The target is a Sel1 repeat family protein from Vibrio astriarenae, or possibly one domain of it. The site is a largely helical surface with neighboring loops, and the binder is a nanobody of 112 residues. All structures and binding effects described here are computed, and none has been measured.

Target sequence: MMKLRLLSLFVIAVLCRDVQAESIEATDWFEKGMEARYYLRDEQALENFEKAAKLGHVQAQFEVAKLLLYRELNQGEPHTQSLYWFTAAAEAQHAEAQYELALFYMDEYDNPDAPMLVRKWMAAAASNQHERAQIWIDNNSQIE

Starting nanobody: EVQLVESGGGLVQAGGSLRLSCVASGITVSTAALAWYRQPPGNERDWVATIVFERISYADSVKGRFTVSRDNAKNTLYLQMNSLEPEDTATYYCWDALNDIWGQGTLVTVSS

This is the structural model for those sequences.
Amino acid sequence: MMKLRLLSLFVIAVLCRDVQAESIEATDWFEKGMEARYYLRDEQALENFEKAAKLGHVQAQFEVAKLLLYRELNQGEPHTQSLYWFTAAAEAQHAEAQYELALFYMDEYDNPDAPMLVRKWMAAAASNQHERAQIWIDNNSQIE
Amino acid sequence: EVQLVESGGGLVQAGGSLRLSCVASGITVSTAALAWYRQPPGNERDWVATIVFERISYADSVKGRFTVSRDNAKNTLYLQMNSLEPEDTATYYCWDALNDIWGQGTLVTVSS
């Protein structure tokens, strides 16, 4: 009984340190990305945000997605990279990423699953207090 | 290390079909951001199709003729090419967008 509880507490403490360490390192990379952006060093900002994003930093995942979307639009490239990071941030409950992902599916006119995916991500964003997503849900409640 | 190995290219008659494979190692195909590109002889590399999670998209020139799929157990991405035209002649590459890794390519030649 006591050995099991001590092992459980030890495992939880080790996992918390590991999660906290990754979160601390991820936050450090994110802050470097924000600093690079402030000084208009766009390539450095993206590189630093990507390091944070790969470590699971959700706001960094969203920032990477936006920067890559800009690059893709300017270069006429498909949204392979930006869609990955928008989806990763949306799965991690980032409200703005969920809203942007819904808008992304809204533009898929020949995808028969798009209406369901739009509602899925709008509802997720609204549940995370996204104001425009809630307005959309209120205006589109019959899409079920 | 991430590796992508394309195969299945070859010579095929116009109107025929061919299936390309891209076997991945060092990544998991089901959670990766992957794409097919092609480079016609003497031309720039053109986008063909993208698969990210459940989202698949195609270039207009191949829509309705090409289908992307994957086999997660074999960690393999596929490109099924139907109704092939001489303009589809190219070296086909798979791309791992997250790691910026390309395969070696596989040549597809469509003859009339």
């Amino acid at each position: 009984m006591m050995k099991l509880r001590l092992l459980s507490l030890f495992v939880i403490a080790v996992l918390c340190r590991d999660v906290q360490a990754e979160s601390i390192e991820a936050t450090d990379w994110f802050e470097k990305g924000m600093e690079a952006r402030y000084y208009l060093r766009d390539e450095q900002a993206l590189e630093n945000f990507e390091k944070a994003a790969k470590l699971g930093h959700v706001q960094a995942q969203f920032e990477v997605a936006k920067l890559l979307l800009y690059r893709e639009l300017n270069q006429g490239e498909p949204h392979t990279q930006s869609l990955y990071w928008f989806t990763a941030a949306a799965e991690a409950q980032h409200a703005e990423a969920q809203y942007e992902l819904a808008l992304f599916y809204m533009d898929e006119y020949d995808n028969p699953d798009a209406p369901m995916l739009v509602r899925k991500w709008m509802a997720a964003a609204a549940s995370n207090q996204h104001e425009r997503a809630q307005i959309w849900i209120d205006n589109n409640s019959q899409i079920e | 290390e991430v590796q992508l190995v394309e195969s299945g290219g070859g010579l095929v008659q116009a109107g025929g079909s061919l299936r390309l494979s891209c076997v991945a190692s060092g990544i998991t195909v089901s959670t990766a951001a992957l794409a097919w590109y092609r480079q016609p002889p003497g031309n720039e590399r053109d986008w063909v199709a993208t698969i990210v999670f459940e989202r698949i998209s195609y270039a207009d020139s191949v829509k309705g003729r090409f289908t992307v799929s994957r086999d997660n157990a074999k960690n393999t991405l596929y490109l099924q090419m139907n109704s092939l035209e001489p303009e589809d002649t190219a070296t086909y590459y798979c791309w791992d967008a997250l790691n910026d890794i390309w395969g070696q390519g596989t040549l597809v030649t469509v003859s009339s």

Numbering runs sequentially along each chain, not by an antibody scheme. The site centers on the target's helical Thr80, Gln81, Leu83, Tyr84, Trp85 and Thr87. Around them lie Lys54, Phe104 and Tyr105, also in helices, and Glu77, Pro78, Glu108 and Asp110 in loops.

Each variant is made from and compared with the reference, the best design so far. Changed residues always belong to the binder, and the residues they touch to the target.

In CDR2, Val52 packs against Thr80, Leu83 and Tyr84, while Arg55 touches Leu83 and Tyr105 and forms a salt bridge with Glu108. What happens on changing valine 52 to leucine and arginine 55 to leucine?

Result: The pair is expected to hurt binding. Leu52 loses Thr80, and Leu55 touches Phe104 and Glu108 without a salt bridge. Either a poorer fit at 52 or the missing charge could be responsible.

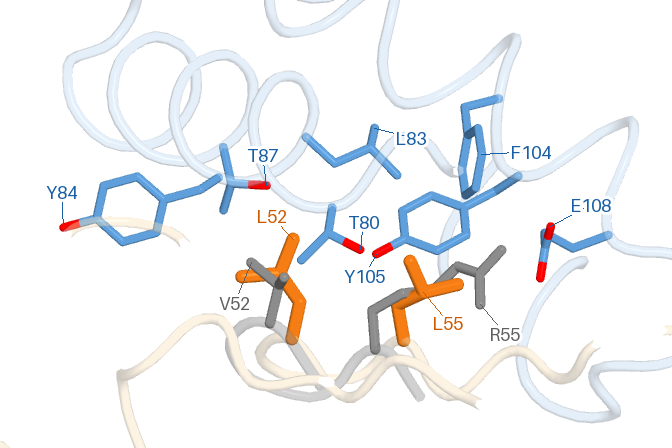
Valine 52 to leucine and arginine 55 to leucine near the target's Thr80, Leu83 and Glu108, with old side chains gray, new ones orange and target residues blue. These views use one predicted model apiece and draw its polar contacts as dashes; the text follows the consensus of the predictions, so the two can differ.

Leu34 in CDR1 only grazes Thr80. What if leucine 34 to methionine accompanies arginine 55 to leucine, at the Glu108 salt bridge?

Result: This is predicted to be neutral, and the reference stays. Met34 remains peripheral, and Leu55 packs against Leu83, Tyr105 and Glu108. The salt bridge seems dispensable here, which points toward Leu52 as the earlier problem.

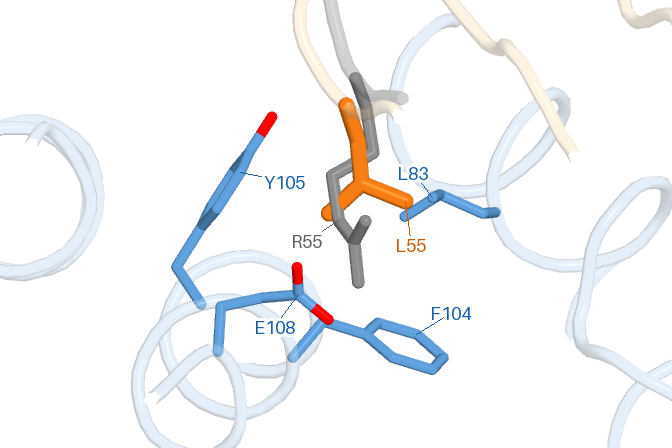
Arginine 55 to leucine beside the target's Leu83, Phe104, Tyr105 and Glu108.

Ala33 in CDR1 rests on Tyr84, Thr50 in CDR2 hydrogen-bonds to Thr80, and Leu98 in CDR3 contacts Lys54, Tyr84 and Trp85. What follows from alanine 33 to tryptophan, threonine 50 to glycine and leucine 98 to isoleucine?

Result: The combination is predicted to be strongly deleterious. No reliable binding arrangement emerges. Tryptophan may crowd Tyr84, and glycine has no hydroxyl to offer Thr80.

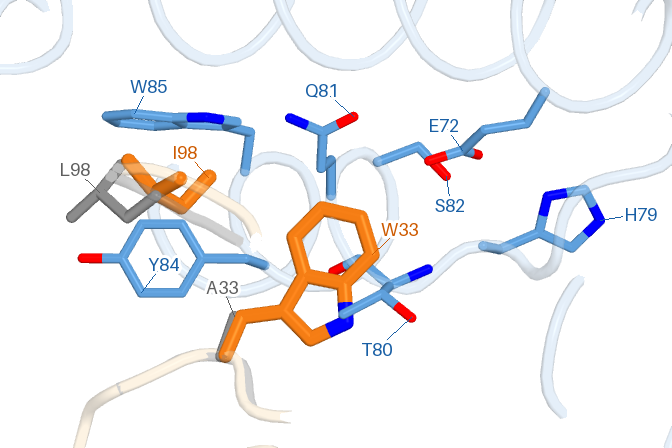
Alanine 33 to tryptophan and leucine 98 to isoleucine, laid onto the reference pose near the target's Thr80, Tyr84 and Trp85.

Val52 sits among Thr80, Leu83 and Tyr84, and Phe53 lies against Tyr84 and Thr87. How do valine 52 to methionine and phenylalanine 53 to aspartate fare?

Result: They are expected to hurt badly. The binder's placement becomes uncertain. A charge on this mostly nonpolar patch is a plausible cost, as is the longer side chain at 52.

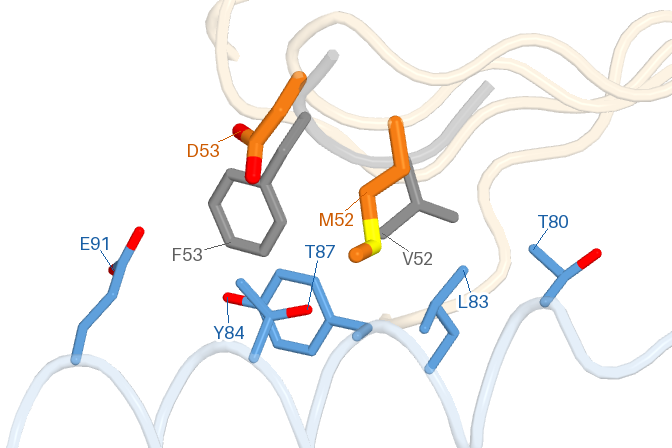
Valine 52 to methionine and phenylalanine 53 to aspartate near the target's Leu83, Tyr84, Thr87 and Glu91.

Ala33 and Val52 both touch Tyr84. What do alanine 33 to phenylalanine and valine 52 to isoleucine do?

Result: A strongly deleterious effect is predicted. The complex has no dependable geometry, perhaps because both changes add bulk against the same helix.

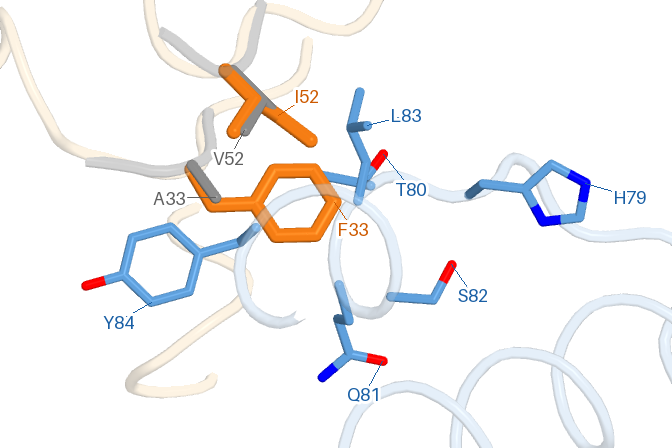
Alanine 33 to phenylalanine and valine 52 to isoleucine, laid onto the reference pose near the target's Thr80, Leu83 and Tyr84.

Ala33, Thr50 and Arg55 meet Tyr84, Thr80 and Glu108, respectively. What comes of alanine 33 to histidine, threonine 50 to leucine and arginine 55 to tyrosine?

Result: These changes are expected to hurt greatly. The binder shifts to another surface. His33 touches Leu69 and hydrogen-bonds to Glu100, Leu50 meets Tyr70, Leu73 and Asn74, and Tyr55 lies among Arg37, Asp42, Lys66, Leu67 and Tyr70. Larger residues at 33 and 50 may not fit the original site.

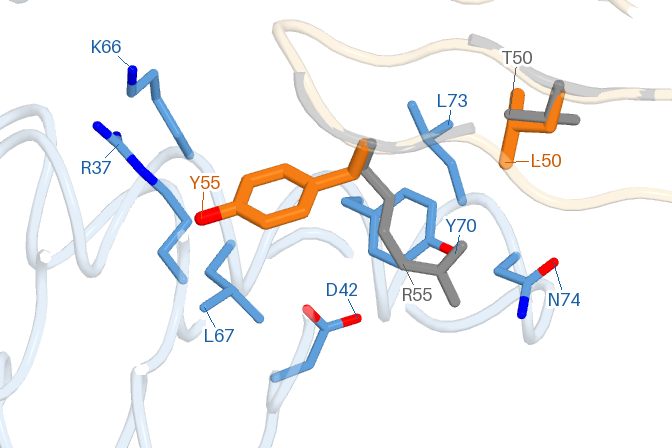
Arginine 55 to tyrosine and threonine 50 to leucine near the target's Lys66, Tyr70 and Leu73, with the old binder laid onto the new pose.

Leu34 brushes Thr80, while Thr50 both packs against it and hydrogen-bonds to it. What is the effect of leucine 34 to phenylalanine with threonine 50 to serine?

Result: The pair is predicted to be beneficial, and this variant becomes the reference. Ser50 keeps both interactions, Phe34 stays marginal, and the binder's Ala97 no longer packs against Thr80. These contacts do not explain the gain.

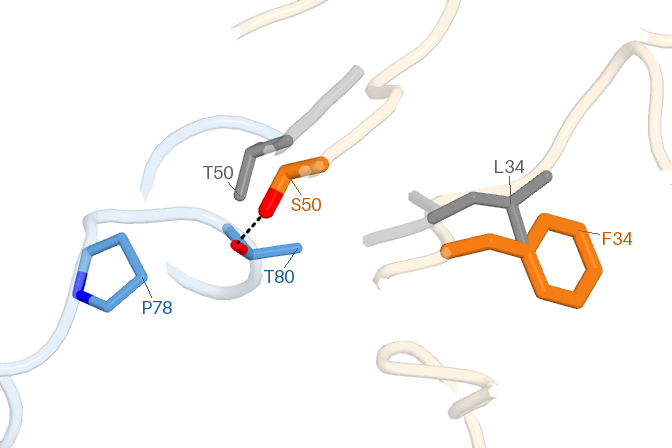
Threonine 50 to serine and leucine 34 to phenylalanine near the target's Pro78 and Thr80.

Phe34 skims Thr80, and Val52 contacts Thr80, Leu83 and Tyr84. Arg55 now touches Leu83, Phe104 and Tyr105 while pairing with Glu108. What about phenylalanine 34 to valine, valine 52 to isoleucine and arginine 55 to serine?

Result: Together they are expected to hurt substantially. Val34 makes no lasting contact, Ile52 keeps valine's partners, and Ser55 touches Tyr105 and hydrogen-bonds to Glu108. The binder's Glu54 reaches Leu117, but its Tyr37 loses a hydrogen bond to Glu77. Serine may be too short to cover Leu83 and Phe104.

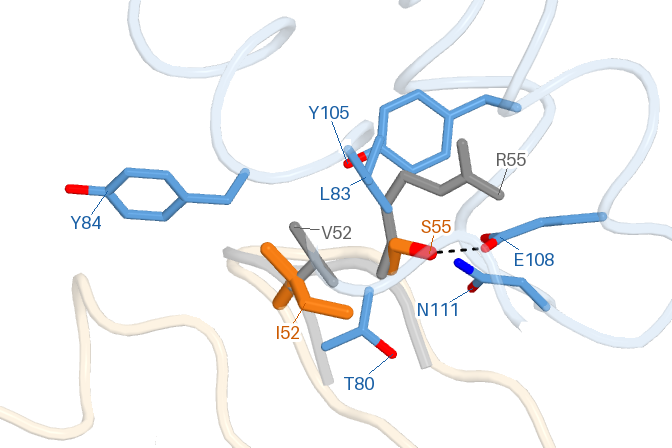
Arginine 55 to serine and valine 52 to isoleucine near the target's Leu83, Tyr105 and Glu108, with the old binder laid onto the new pose.

Phe53 contacts Tyr84 and Thr87, Arg55 pairs with Glu108, and Leu98 lies against Tyr84 and Trp85. How does the design respond to phenylalanine 53 to leucine, arginine 55 to tyrosine and leucine 98 to phenylalanine?

Result: The set is expected to help, and all three changes enter the reference. Leu53 retains only Thr87. Tyr55 packs against Leu83, Phe104, Tyr105 and Glu108 and hydrogen-bonds to that glutamate. Phe98 adds packing and a backbone hydrogen bond with Lys54. Tyrosine plausibly suits a nonpolar patch with an acidic edge, though no single change can be credited.

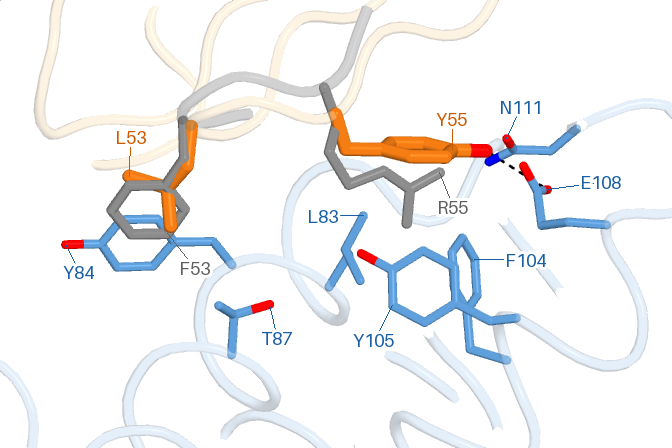
Arginine 55 to tyrosine and phenylalanine 53 to leucine near the target's Thr87, Phe104, Tyr105 and Glu108.

Ala33 touches Tyr84, and Phe98 engages Lys54, Tyr84 and Trp85. What do alanine 33 to proline and phenylalanine 98 to leucine bring?

Result: They are predicted to be beneficial, and both carry forward. Pro33 still meets Tyr84. Leu98 keeps the packing without the backbone bond, while the binder's Asn99 gains a hydrogen bond to Lys54. Proline may steady CDR1 while adding little bulk.

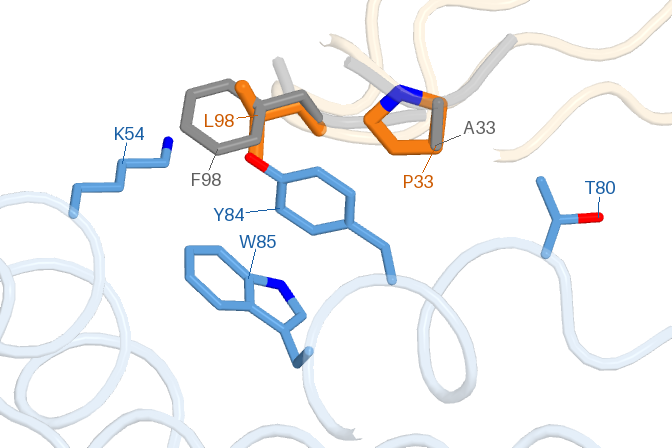
Phenylalanine 98 to leucine and alanine 33 to proline near the target's Lys54, Tyr84 and Trp85.

Val52 contacts Thr80, Leu83 and Tyr84, and Tyr55 spans Leu83, Phe104, Tyr105 and Glu108. What happens with valine 52 to methionine and tyrosine 55 to phenylalanine?

Result: The prediction is strongly deleterious. Met52 loses Tyr84 and Phe55 keeps only Tyr105, although the binder's Lys63 gains a salt bridge to Asp110. The missing hydroxyl and a poorer fit at 52 may both loosen CDR2.

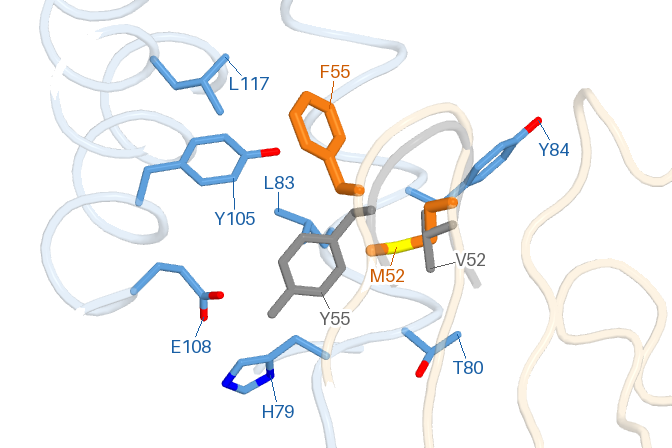
Tyrosine 55 to phenylalanine and valine 52 to methionine near the target's Leu83, Tyr84, Tyr105 and Glu108.

Phe34 and Ala35 lie at the fringe of Thr80, and Tyr55 hydrogen-bonds to Glu108. What follows from phenylalanine 34 to methionine, alanine 35 to leucine and tyrosine 55 to arginine?

Result: The trio is expected to hurt considerably. Met34 has no stable contact, Leu35 presses on Thr80, and Arg55 restores the salt bridge but misses Leu83 and Tyr105. CDR3 rearranges: Trp95 leaves Thr80, Ala97 trades its hydrogen bond to Gln81 for packing, and Leu98's backbone replaces Asn99 in bonding to Lys54. Since Met34 and Arg55 were tolerated earlier, crowding by Leu35 is a reasonable suspect.

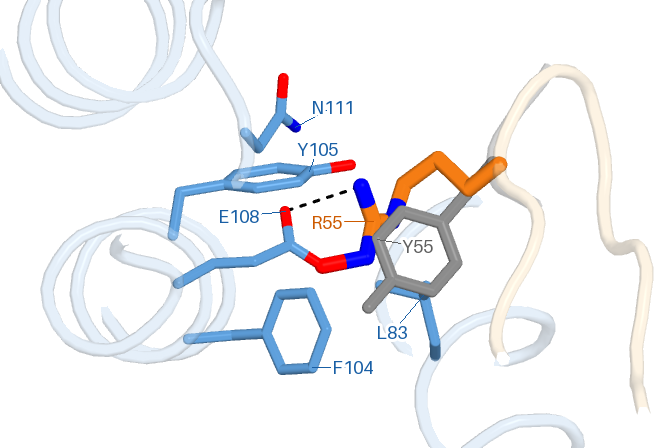
Tyrosine 55 to arginine near the target's Leu83, Phe104, Tyr105 and Glu108.

Pro33, Val52 and Leu98 all contact Tyr84. What is the effect of proline 33 to leucine, valine 52 to leucine and leucine 98 to valine?

Result: This variant is predicted to be highly deleterious. It finds no convincing position on the target. Enlarging two residues and shortening another probably spoils the fit around Tyr84.

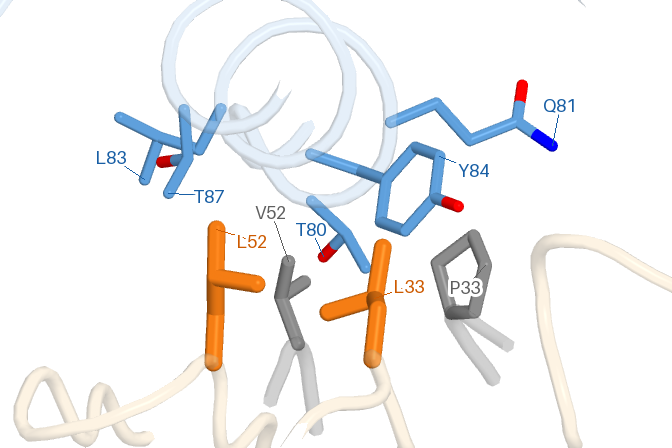
Valine 52 to leucine and proline 33 to leucine near the target's Thr80, Leu83 and Tyr84.

Pro33 rests on Tyr84, and Tyr55 reaches from Leu83 to Glu108. How do proline 33 to glycine and tyrosine 55 to leucine fare?

Result: They are expected to hurt severely. The docking is unresolved. Leu55 was tolerated in place of arginine, but cannot supply tyrosine's ring or hydroxyl, and glycine may leave CDR1 too flexible.

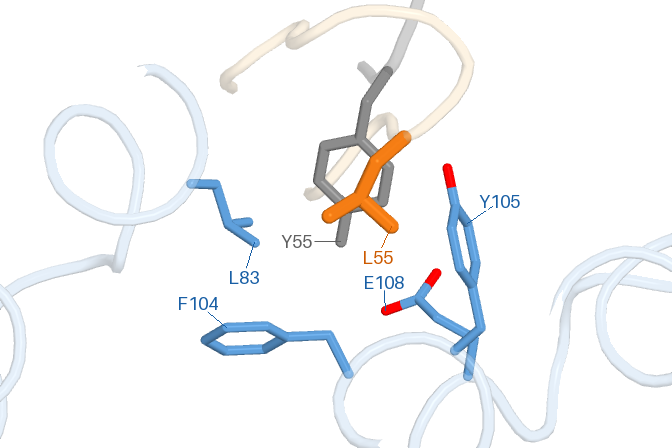
Tyrosine 55 to leucine near the target's Leu83, Phe104, Tyr105 and Glu108.

Thr31 in CDR1 grazes Tyr84, Ala35 grazes Thr80, and Tyr55 bonds to Glu108. What about threonine 31 to valine, alanine 35 to arginine and tyrosine 55 to phenylalanine?

Result: A large deleterious effect is predicted. No trustworthy complex forms in the model. Arginine may be too long and charged for the space by Thr80, and phenylalanine cannot hydrogen-bond to Glu108.

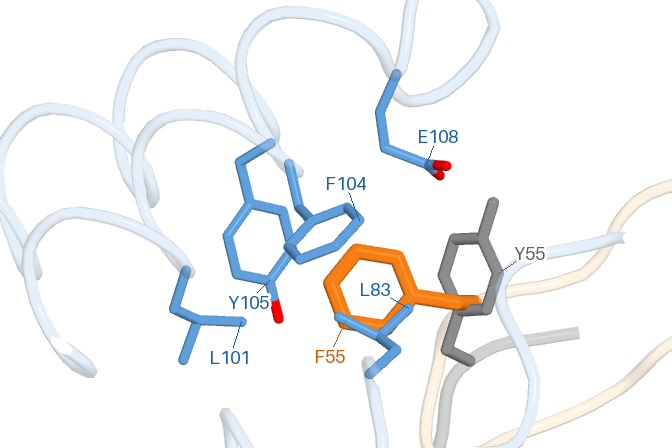
Tyrosine 55 to phenylalanine near the target's Leu83, Phe104, Tyr105 and Glu108.

Pro33 touches Tyr84, and Leu53 touches Thr87. What comes of proline 33 to glycine with leucine 53 to isoleucine?

Result: The pair is expected to hurt markedly. Ile53 retains Thr87, but Gly33 hardly reaches Tyr84. The binder's Tyr37 and Asn99 lose their hydrogen bonds to Glu77 and Lys54, while its Lys63 pairs with Asp110. Losing proline's packing and rigidity is a likely cause.

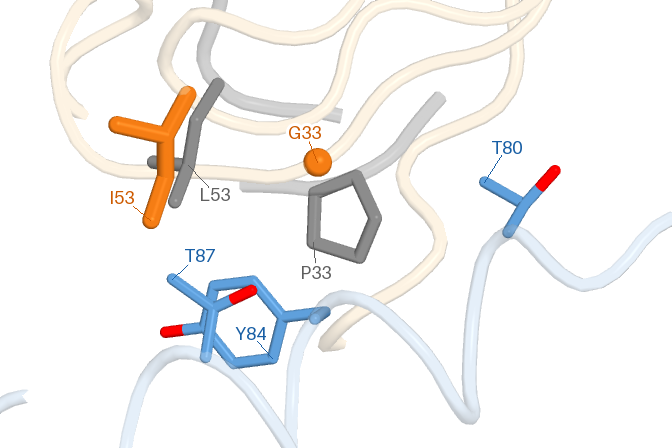
Proline 33 to glycine and leucine 53 to isoleucine near the target's Thr80, Tyr84 and Thr87.

Pro33 meets Tyr84, and Ser50 hydrogen-bonds to Thr80. What do proline 33 to tryptophan and serine 50 to phenylalanine do?

Result: They are predicted to be strongly deleterious. The binder cannot be placed with confidence. Both rings probably crowd the helix, and the hydroxyl at 50 is gone.

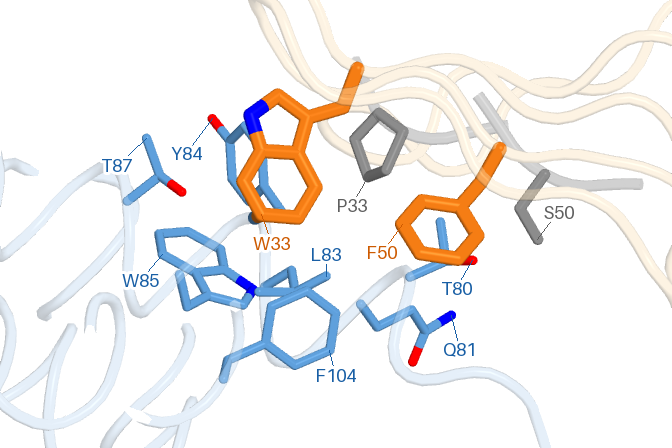
Proline 33 to tryptophan and serine 50 to phenylalanine near the target's Thr80, Leu83 and Tyr84.

The best design overall differs from the start by Pro33, Phe34, Ser50, Leu53 and Tyr55, with Leu98 restored. It is predicted to bind far better, and its interface is modelled with confidence.

Final nanobody: EVQLVESGGGLVQAGGSLRLSCVASGITVSTAPFAWYRQPPGNERDWVASIVLEYISYADSVKGRFTVSRDNAKNTLYLQMNSLEPEDTATYYCWDALNDIWGQGTLVTVSS

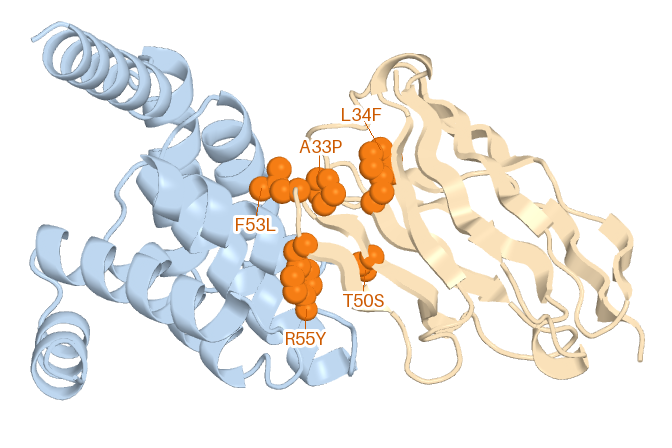
The final complex, with the target pale blue, the binder pale orange and side chains that differ from the start as orange spheres.

The predictions favor compact binder residues against the target's Thr80, Leu83 and Tyr84: proline at 33, a small hydroxyl-bearing serine at 50, valine at 52 and alanine at 35. Beside these, they favor leucine at 53 against Thr87 and tyrosine at 55, covering Leu83, Phe104 and Tyr105 while bonding to Glu108. Phe34 is retained with little direct contact.

In CDR3, the favored design has Trp95 against Thr80 and Gln81, Ala97's backbone bonded to Gln81, Leu98 against Lys54, Tyr84 and Trp85, and Asn99 bonded to Lys54. The framework's Tyr37 and Trp47 hold the target's loop at Glu77 and Pro78.

The predictions disfavor added bulk at 35, 50 or 52, large residues or glycine at 33, aspartate at 53, and giving up tyrosine at 55. Because every variant combines changes, these preferences are inferred from patterns across variants.